# Fitting an antibody Fv to a STAS domain-containing protein

This site on a STAS domain-containing protein poses a problem of mixed chemistry. Its helices interleave hydrophobic side chains with arginines and lysines, while a nearby loop region sets aromatic rings beside aspartates. A binder has to cover the oily surfaces without burying charges that lack a partner.

Target sequence: MKLYLEKKASYSLLKISGNIYLDDLKELRETMQTLANQNKPLIIDLRNLKNAHYKIGLLLRGIKRLFLKRCLPLKIVCKDPYILTVISLFDYDIVYDTTKDLVSAKNIVELKI

Starting antibody Fv: VH: QVQLVQSGAEVKKPGASVKVSCKASGYTFTDHGMSWVRQAPGQGLEWMGVISNVGITFYAQKLQGRVTMTTDTSTSTAYMELRSLRSDDTAVYYCARLKRGSIDVWGQGTTVTVSS VL: DIQMTQSPSSLSASVGDRVTITCRASEDLFYNLSWYQQKPGKAPKLLIYAADLLHTGVPSRFSGSGSGTDFTLTISSLQPEDFATYYCQQFYPPSTFGQGTKLEIK

Binder residues carry H: for the heavy chain or L: for the light chain, and target residues have no prefix. Numbering is sequential along each chain. Each variant is built on and compared with the reference, the best design so far. All structures and outcomes here are computed, not measured.

## H:V54A+H:G101Y

Statement: H:V54A+H:G101Y would impair recognition of the target. True?

Result: True, predicted recognition is greatly impaired. In the reference, H:V54 in CDR-H2 rests against T85, and H:G101 in CDR-H3 shares a backbone hydrogen bond with F90. The variant has no reliable bound arrangement. Tyrosine may crowd that close backbone approach, but the replacements cannot be judged separately. The starting design remains the reference.

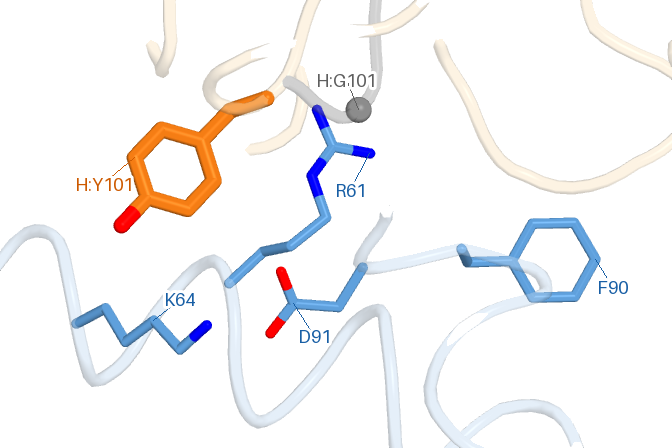
H:G101Y is shown with the old side chain in gray, the new one in orange, and target residues R61, K64, F90 and D91 in blue. Only one of the repeated predictions is pictured each time, with dashes for its possible hydrogen bonds; the text goes by what most predictions agree on, which may be fewer bonds.

## L:F30M

Does L:F30M make the binder stick better to the target?

Result: No, predicted binding is far worse, and the variant is dropped. The L:F30 ring in CDR-L1 lies across R29, Q33, L59, G62 and I63. With methionine, the binder cannot be placed with confidence. A flat, nonpolar ring probably covers the space over G62 better than a flexible chain does.

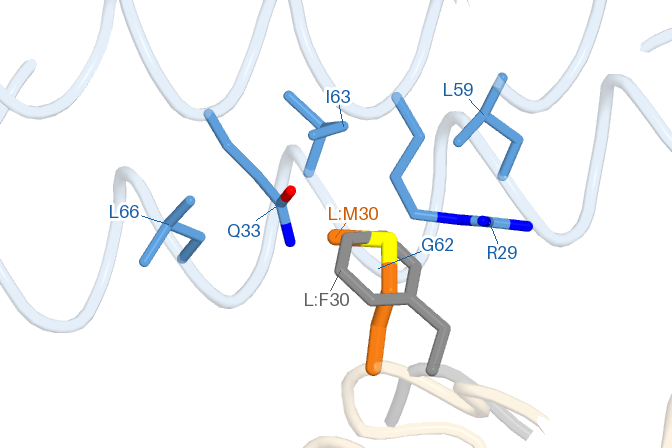
L:F30M is shown with target residues R29, Q33, L59, G62, I63 and L66.

## H:K99R+L:P93F

Were the binder to carry H:K99R+L:P93F, how would it fare against the target?

Result: Likely better than the reference, which it replaces. In CDR-H3, H:K99 only grazes D93, whereas arginine forms a salt bridge with it, a pairing that suits its forked guanidinium group. In CDR-L3, L:P93 touches Y54 and F90, and phenylalanine keeps only F90. H:R100 gains packing against D91, while H:F58 leaves F90 and L:L53 leaves L68. The salt bridge is a plausible contributor, but neither replacement is tested alone.

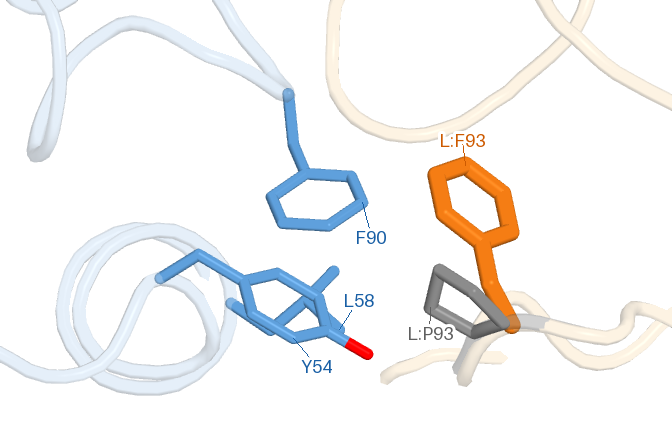
L:P93F is shown with target residues Y54, L58 and F90.

## L:F30M+L:N32Y

Would you expect L:F30M+L:N32Y to destabilise the complex?

Result: Yes, the complex is predicted to be much less stable, so the reference stands. These CDR-L1 replacements remove the ring over G62 and enlarge the residue lying against L58. No dependable complex emerges. L:F30M has already had this effect alone, so all we learn is that tyrosine does not rescue it.

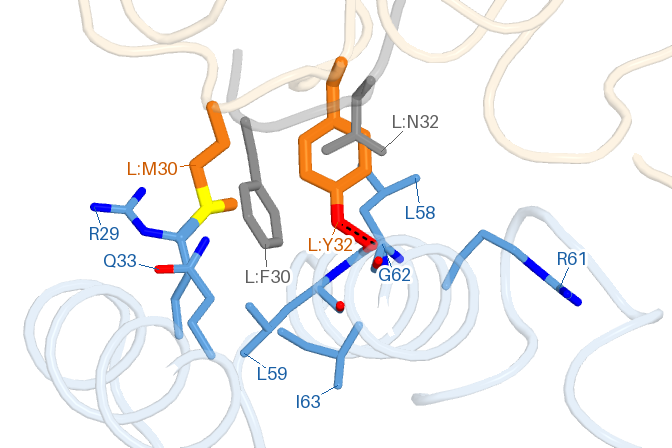
L:F30M+L:N32Y is shown with target residues including R29, L58, R61 and G62.

## H:V54H+L:L33W

Statement: H:V54H+L:L33W would impair recognition of the target. True?

Result: True, modelled recognition is impaired, and neither replacement is kept. Histidine touches T85 just as valine does, and neither leucine nor tryptophan at L:33 has a steady target contact. Elsewhere, L:A50 and L:L53 lose R65, and H:R100 loses its packing against D91. The bulky tryptophan might displace neighbouring loops, though histidine could also contribute.

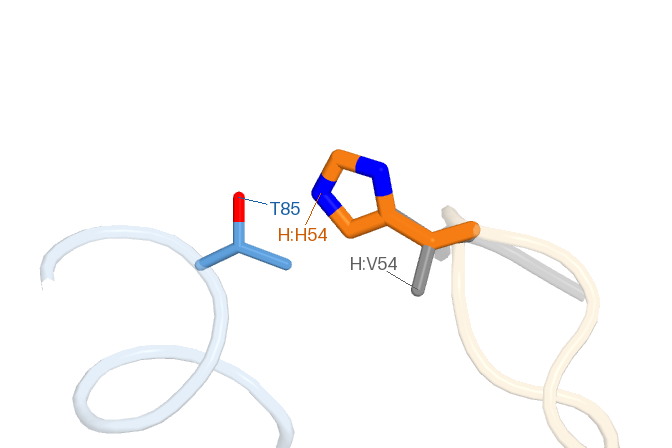
H:V54H is shown with target residue T85.

## L:F30Y+L:A50G

In your view, does L:F30Y+L:A50G make the binder stick better?

Result: No, computed binding is much worse, and the reference is unchanged. Tyrosine adds a hydroxyl to a ring that lies against hydrophobic L59 and I63, while glycine removes the CDR-L2 methyl group touching R65. Either could be costly, and the variant's placement is too uncertain to say which.

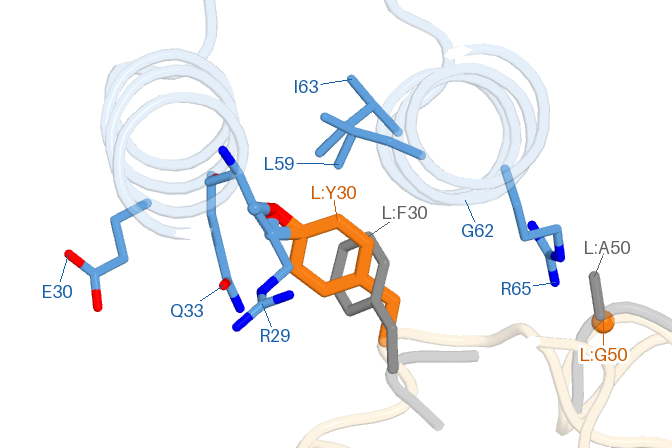
L:F30Y+L:A50G is shown with target residues including Q33, L59, I63 and R65.

## L:D52N

Were the binder to carry L:D52N, how would it fare?

Result: Likely far worse than the reference, which stays. L:D52 in CDR-L2 forms salt bridges with R65 and K69. Asparagine has nearly the same shape but no charge, and it yields no convincing bound structure. This suggests that the negative charge matters beside these basic residues.

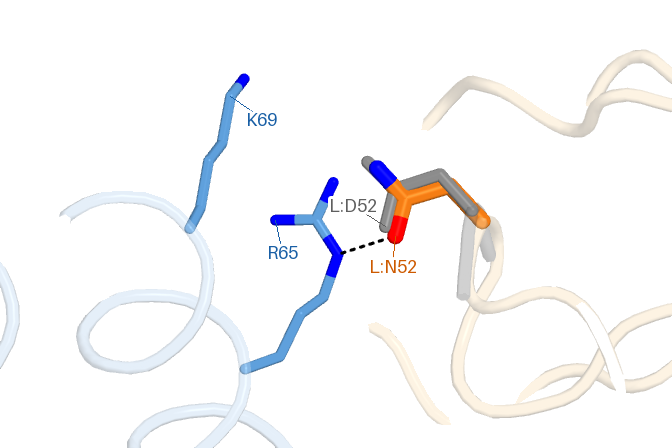
L:D52N is shown with target residues R65 and K69.

## H:H32M+L:A50K

Would you expect H:H32M+L:A50K to destabilise the complex?

Result: Yes, a large loss of stability is predicted, and the pair is discarded. H:H32 in CDR-H1 only brushes Y92, while L:A50 sits against R65. The variant finds no clear binding position. A long, positive lysine could crowd and repel R65, although a cost from methionine cannot be excluded.

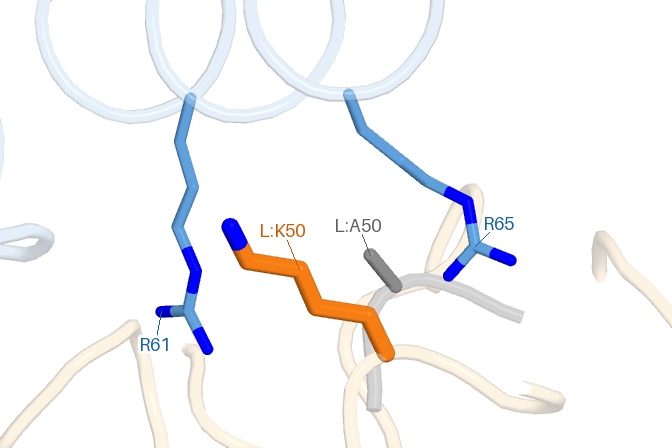
L:A50K is shown with target residues R61 and R65.

## L:D28L

Statement: L:D28L would impair recognition of the target. True?

Result: True, predicted recognition falls sharply, so aspartate stays. L:D28 in CDR-L1 forms a salt bridge with R29, which also touches L:F30. Leucine cannot pair with that charge, and the modelled complex becomes unreliable. The bridge probably helps to position this loop.

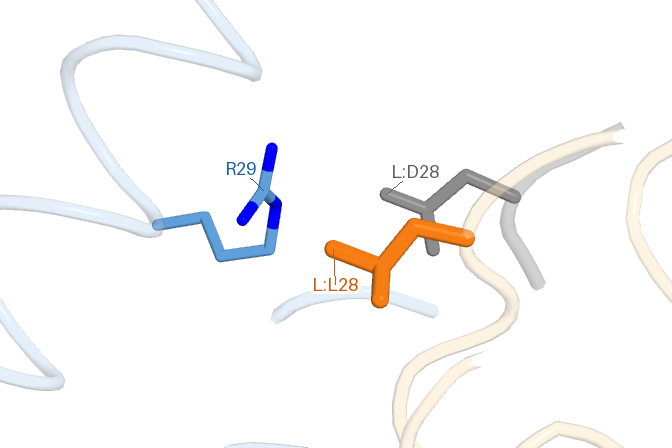
L:D28L is shown with target residue R29.

## L:Y49L+L:L53I

Does L:Y49L+L:L53I help the binder stick to the target?

Result: No, binding is expected to be far worse, and the reference holds. Framework residue L:Y49 skims R61, and L:L53 in CDR-L2 leans on R65. The variant has no trustworthy placement. These modest contacts do not explain so large a loss, though either residue may support the loop's shape.

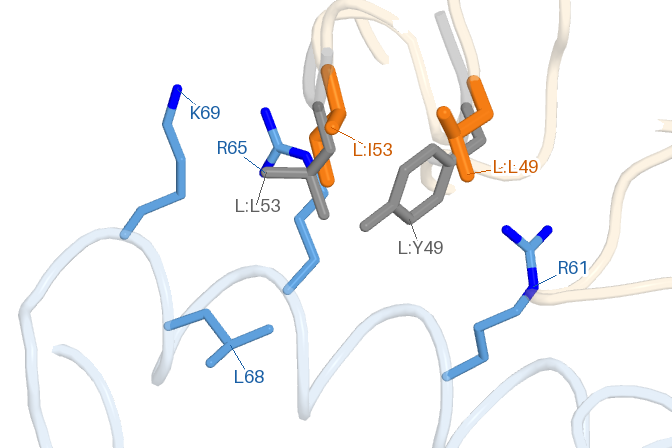
L:Y49L+L:L53I is shown with target residues R61, R65, L68 and K69.

## H:G101R

Were the binder to carry H:G101R, how would it compare with the reference?

Result: Likely far worse, and it is not kept. Glycine's backbone hydrogen-bonds to that of F90, whereas arginine leaves the binding arrangement unresolved. Together with the earlier tyrosine variant, this suggests there is too little room for a large side chain. Repulsion from R61 may add to the cost.

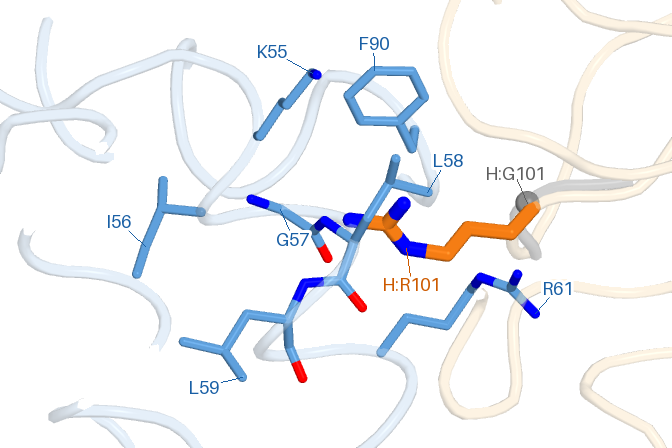
H:G101R is laid onto the earlier design's pose, with target residues including K55, L58, R61 and F90.

## L:F30P+L:D52Y

Would you expect L:F30P+L:D52Y to destabilise the complex?

Result: Yes, modelled stability drops steeply, so the reference remains. Proline removes the ring spanning R29, G62 and their neighbours, and it constrains the backbone. Tyrosine removes the charge paired with R65 and K69. No credible complex results, consistent with the earlier single replacements at both positions.

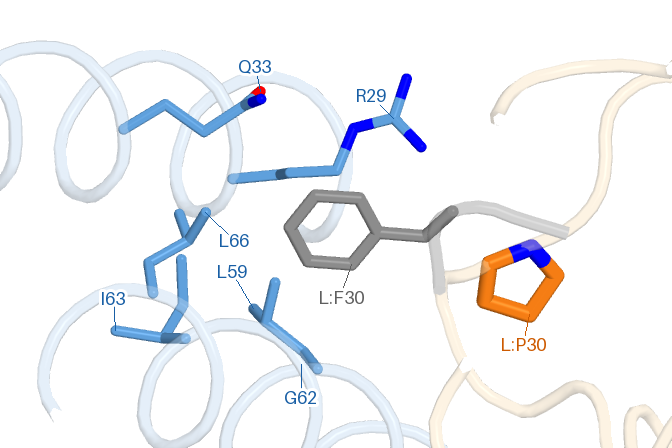
L:F30P is laid onto the earlier design's pose, with target residues R29, Q33, L59, G62, I63 and L66.

## H:R99Q+L:N32D

Statement: H:R99Q+L:N32D would impair recognition of the target. True?

Result: True, computed recognition is severely impaired, and the pair is set aside. Glutamine cannot keep the H:R99 salt bridge to D93, and aspartate puts a charge where neutral L:N32 meets hydrophobic L58. Either could explain why the binder no longer has a well-defined position on the target.

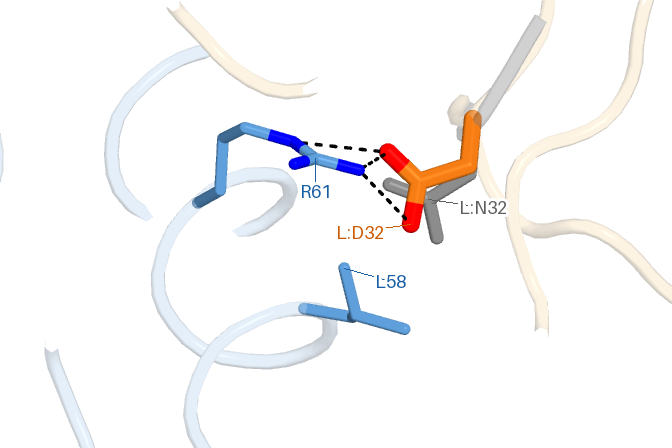
L:N32D is shown with target residues L58 and R61.

## L:D52E

What is your view: does L:D52E make the binder stick better?

Result: No, predicted binding is far worse, and the reference stays. Glutamate retains the charge that L:D52 offers R65 and K69, yet gives no reliable complex. Its extra methylene may carry the carboxylate out of position. Read alongside L:D52N, this suggests that both reach and charge matter.

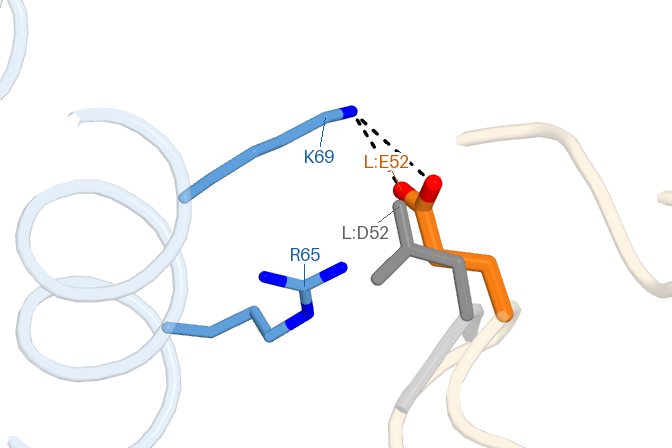
L:D52E is shown with target residues R65 and K69.

## H:N53T

Were the binder to carry H:N53T, how would it fare?

Result: Likely on par with the reference, which is retained. H:N53 in CDR-H2 hardly reaches Y92, whereas threonine hydrogen-bonds to the L89 backbone and touches F90. New backbone hydrogen bonds join H:D31 to Y92 and H:G33 to F90, and H:V50 also meets F90. However, H:G101 loses its bond to F90 and H:R100 its packing against D91. The gains and losses appear to cancel.

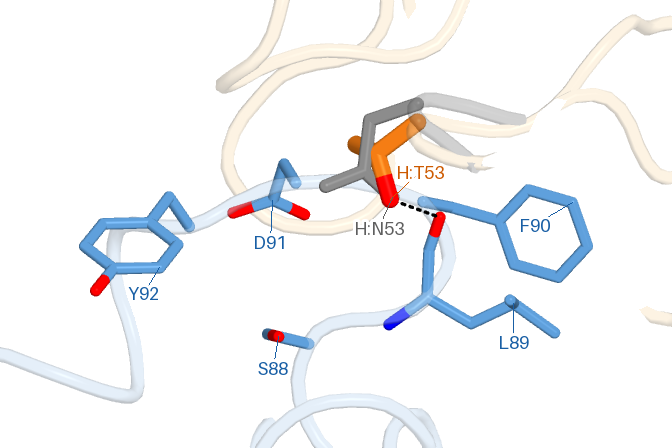
H:N53T is shown with target residues S88, L89, F90, D91 and Y92.

## H:D31K+L:Y92Q

Would you expect H:D31K+L:Y92Q to destabilise the complex?

Result: No, the complex is predicted to be stabilised, and this variant becomes the reference. Lysine in CDR-H1 keeps the contact with the target's Y92. Glutamine in CDR-L3 keeps L58 but gives up K55. Packing appears between H:I56 and L89, H:F58 and F90, and H:R99 and D93, while L:N32 loses L58. Lysine may suit the region around acidic D91 and D93 better than aspartate does, but the credit belongs to the pair.

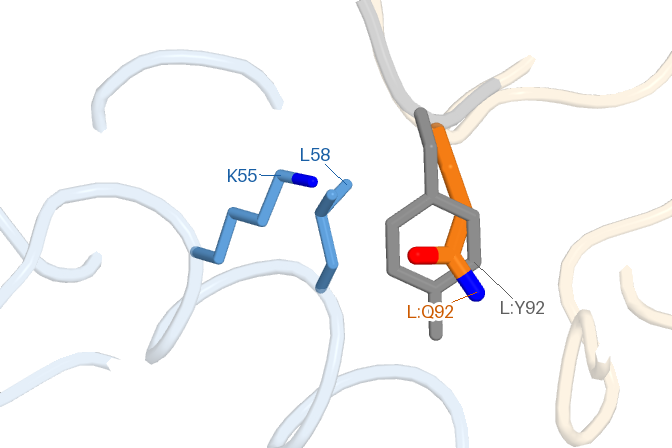
L:Y92Q is shown with target residues K55 and L58.

## L:D52W

Statement: L:D52W would impair recognition of the target. True?

Result: True, predicted recognition is much poorer, and aspartate is retained. Tryptophan lies against L68 and K69 but forfeits the salt bridges to R65 and K69. L:F30 trades L59 for L66 and L:F93 gains L58, while L:Y31 loses G62 and H:R99 loses its packing against D93. The added hydrophobic contact apparently cannot replace the charge pairing.

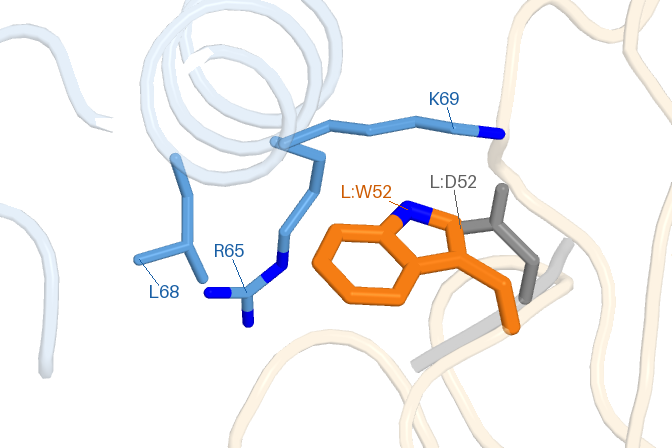
L:D52W is shown with target residues R65, L68 and K69.

## H:G101A

Does H:G101A make the binder stick better to the target?

Result: Yes, predicted binding improves, and the replacement is kept. In the current reference, glycine only lightly touches R61, F90 and D91. Alanine restores the backbone hydrogen bond with F90, and L:N32 regains L58. A methyl group may steady the loop while fitting where tyrosine and arginine seem too large.

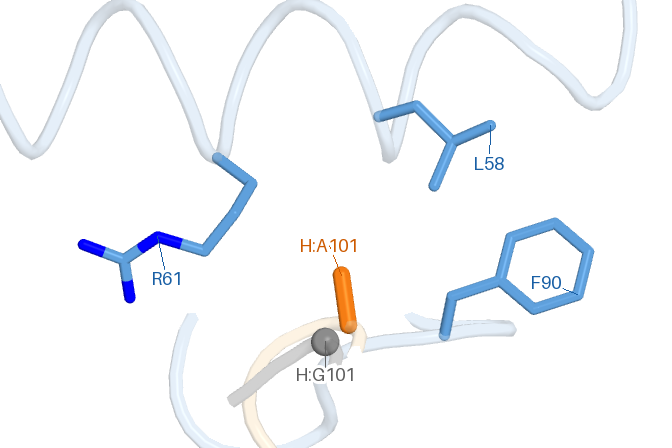
H:G101A is shown with target residues L58, R61 and F90.

## H:D31K+H:K99R+H:G101A+L:Y92Q+L:P93F

The best design overall combines these replacements. It is predicted to bind far better than the starting design, and its interface is modelled with confidence.

Final sequence: VH: QVQLVQSGAEVKKPGASVKVSCKASGYTFTKHGMSWVRQAPGQGLEWMGVISNVGITFYAQKLQGRVTMTTDTSTSTAYMELRSLRSDDTAVYYCARLRRASIDVWGQGTTVTVSS VL: DIQMTQSPSSLSASVGDRVTITCRASEDLFYNLSWYQQKPGKAPKLLIYAADLLHTGVPSRFSGSGSGTDFTLTISSLQPEDFATYYCQQFQFPSTFGQGTKLEIK

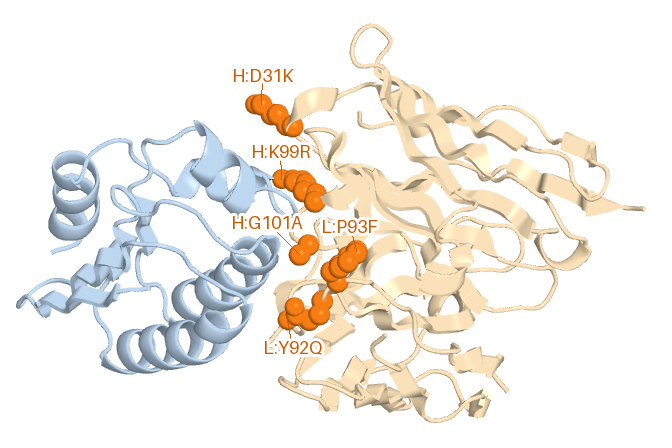
The whole final complex is shown with the target in pale blue, the binder in pale orange, and side chains that differ from the start as orange spheres.

## What does this target want from a binder?

Along the helices, the predictions favor phenylalanine at L:30 over L59, G62 and I63, with aspartates at L:28 for R29 and at L:52 for R65 and K69. L:Y31, neutral L:N32, small L:A50 and L:L53 complete that surface, although their individual roles are not isolated.

Around the target's loop, the predictions favor alanine at H:101, with its backbone bonded to F90. The best design also covers T85, L89 and F90 with hydrophobic H:V54, H:I56, H:F58 and H:L98, and meets D93 with arginines at H:99 and H:100. H:K99R+L:P93F and H:D31K+L:Y92Q are supported only as pairs.

The predictions argue against bulk at H:101 and against removing either light-chain salt-bridging aspartate. They also disfavor seemingly mild replacements such as L:F30M and L:D52E, which keep the general chemistry but change the shape.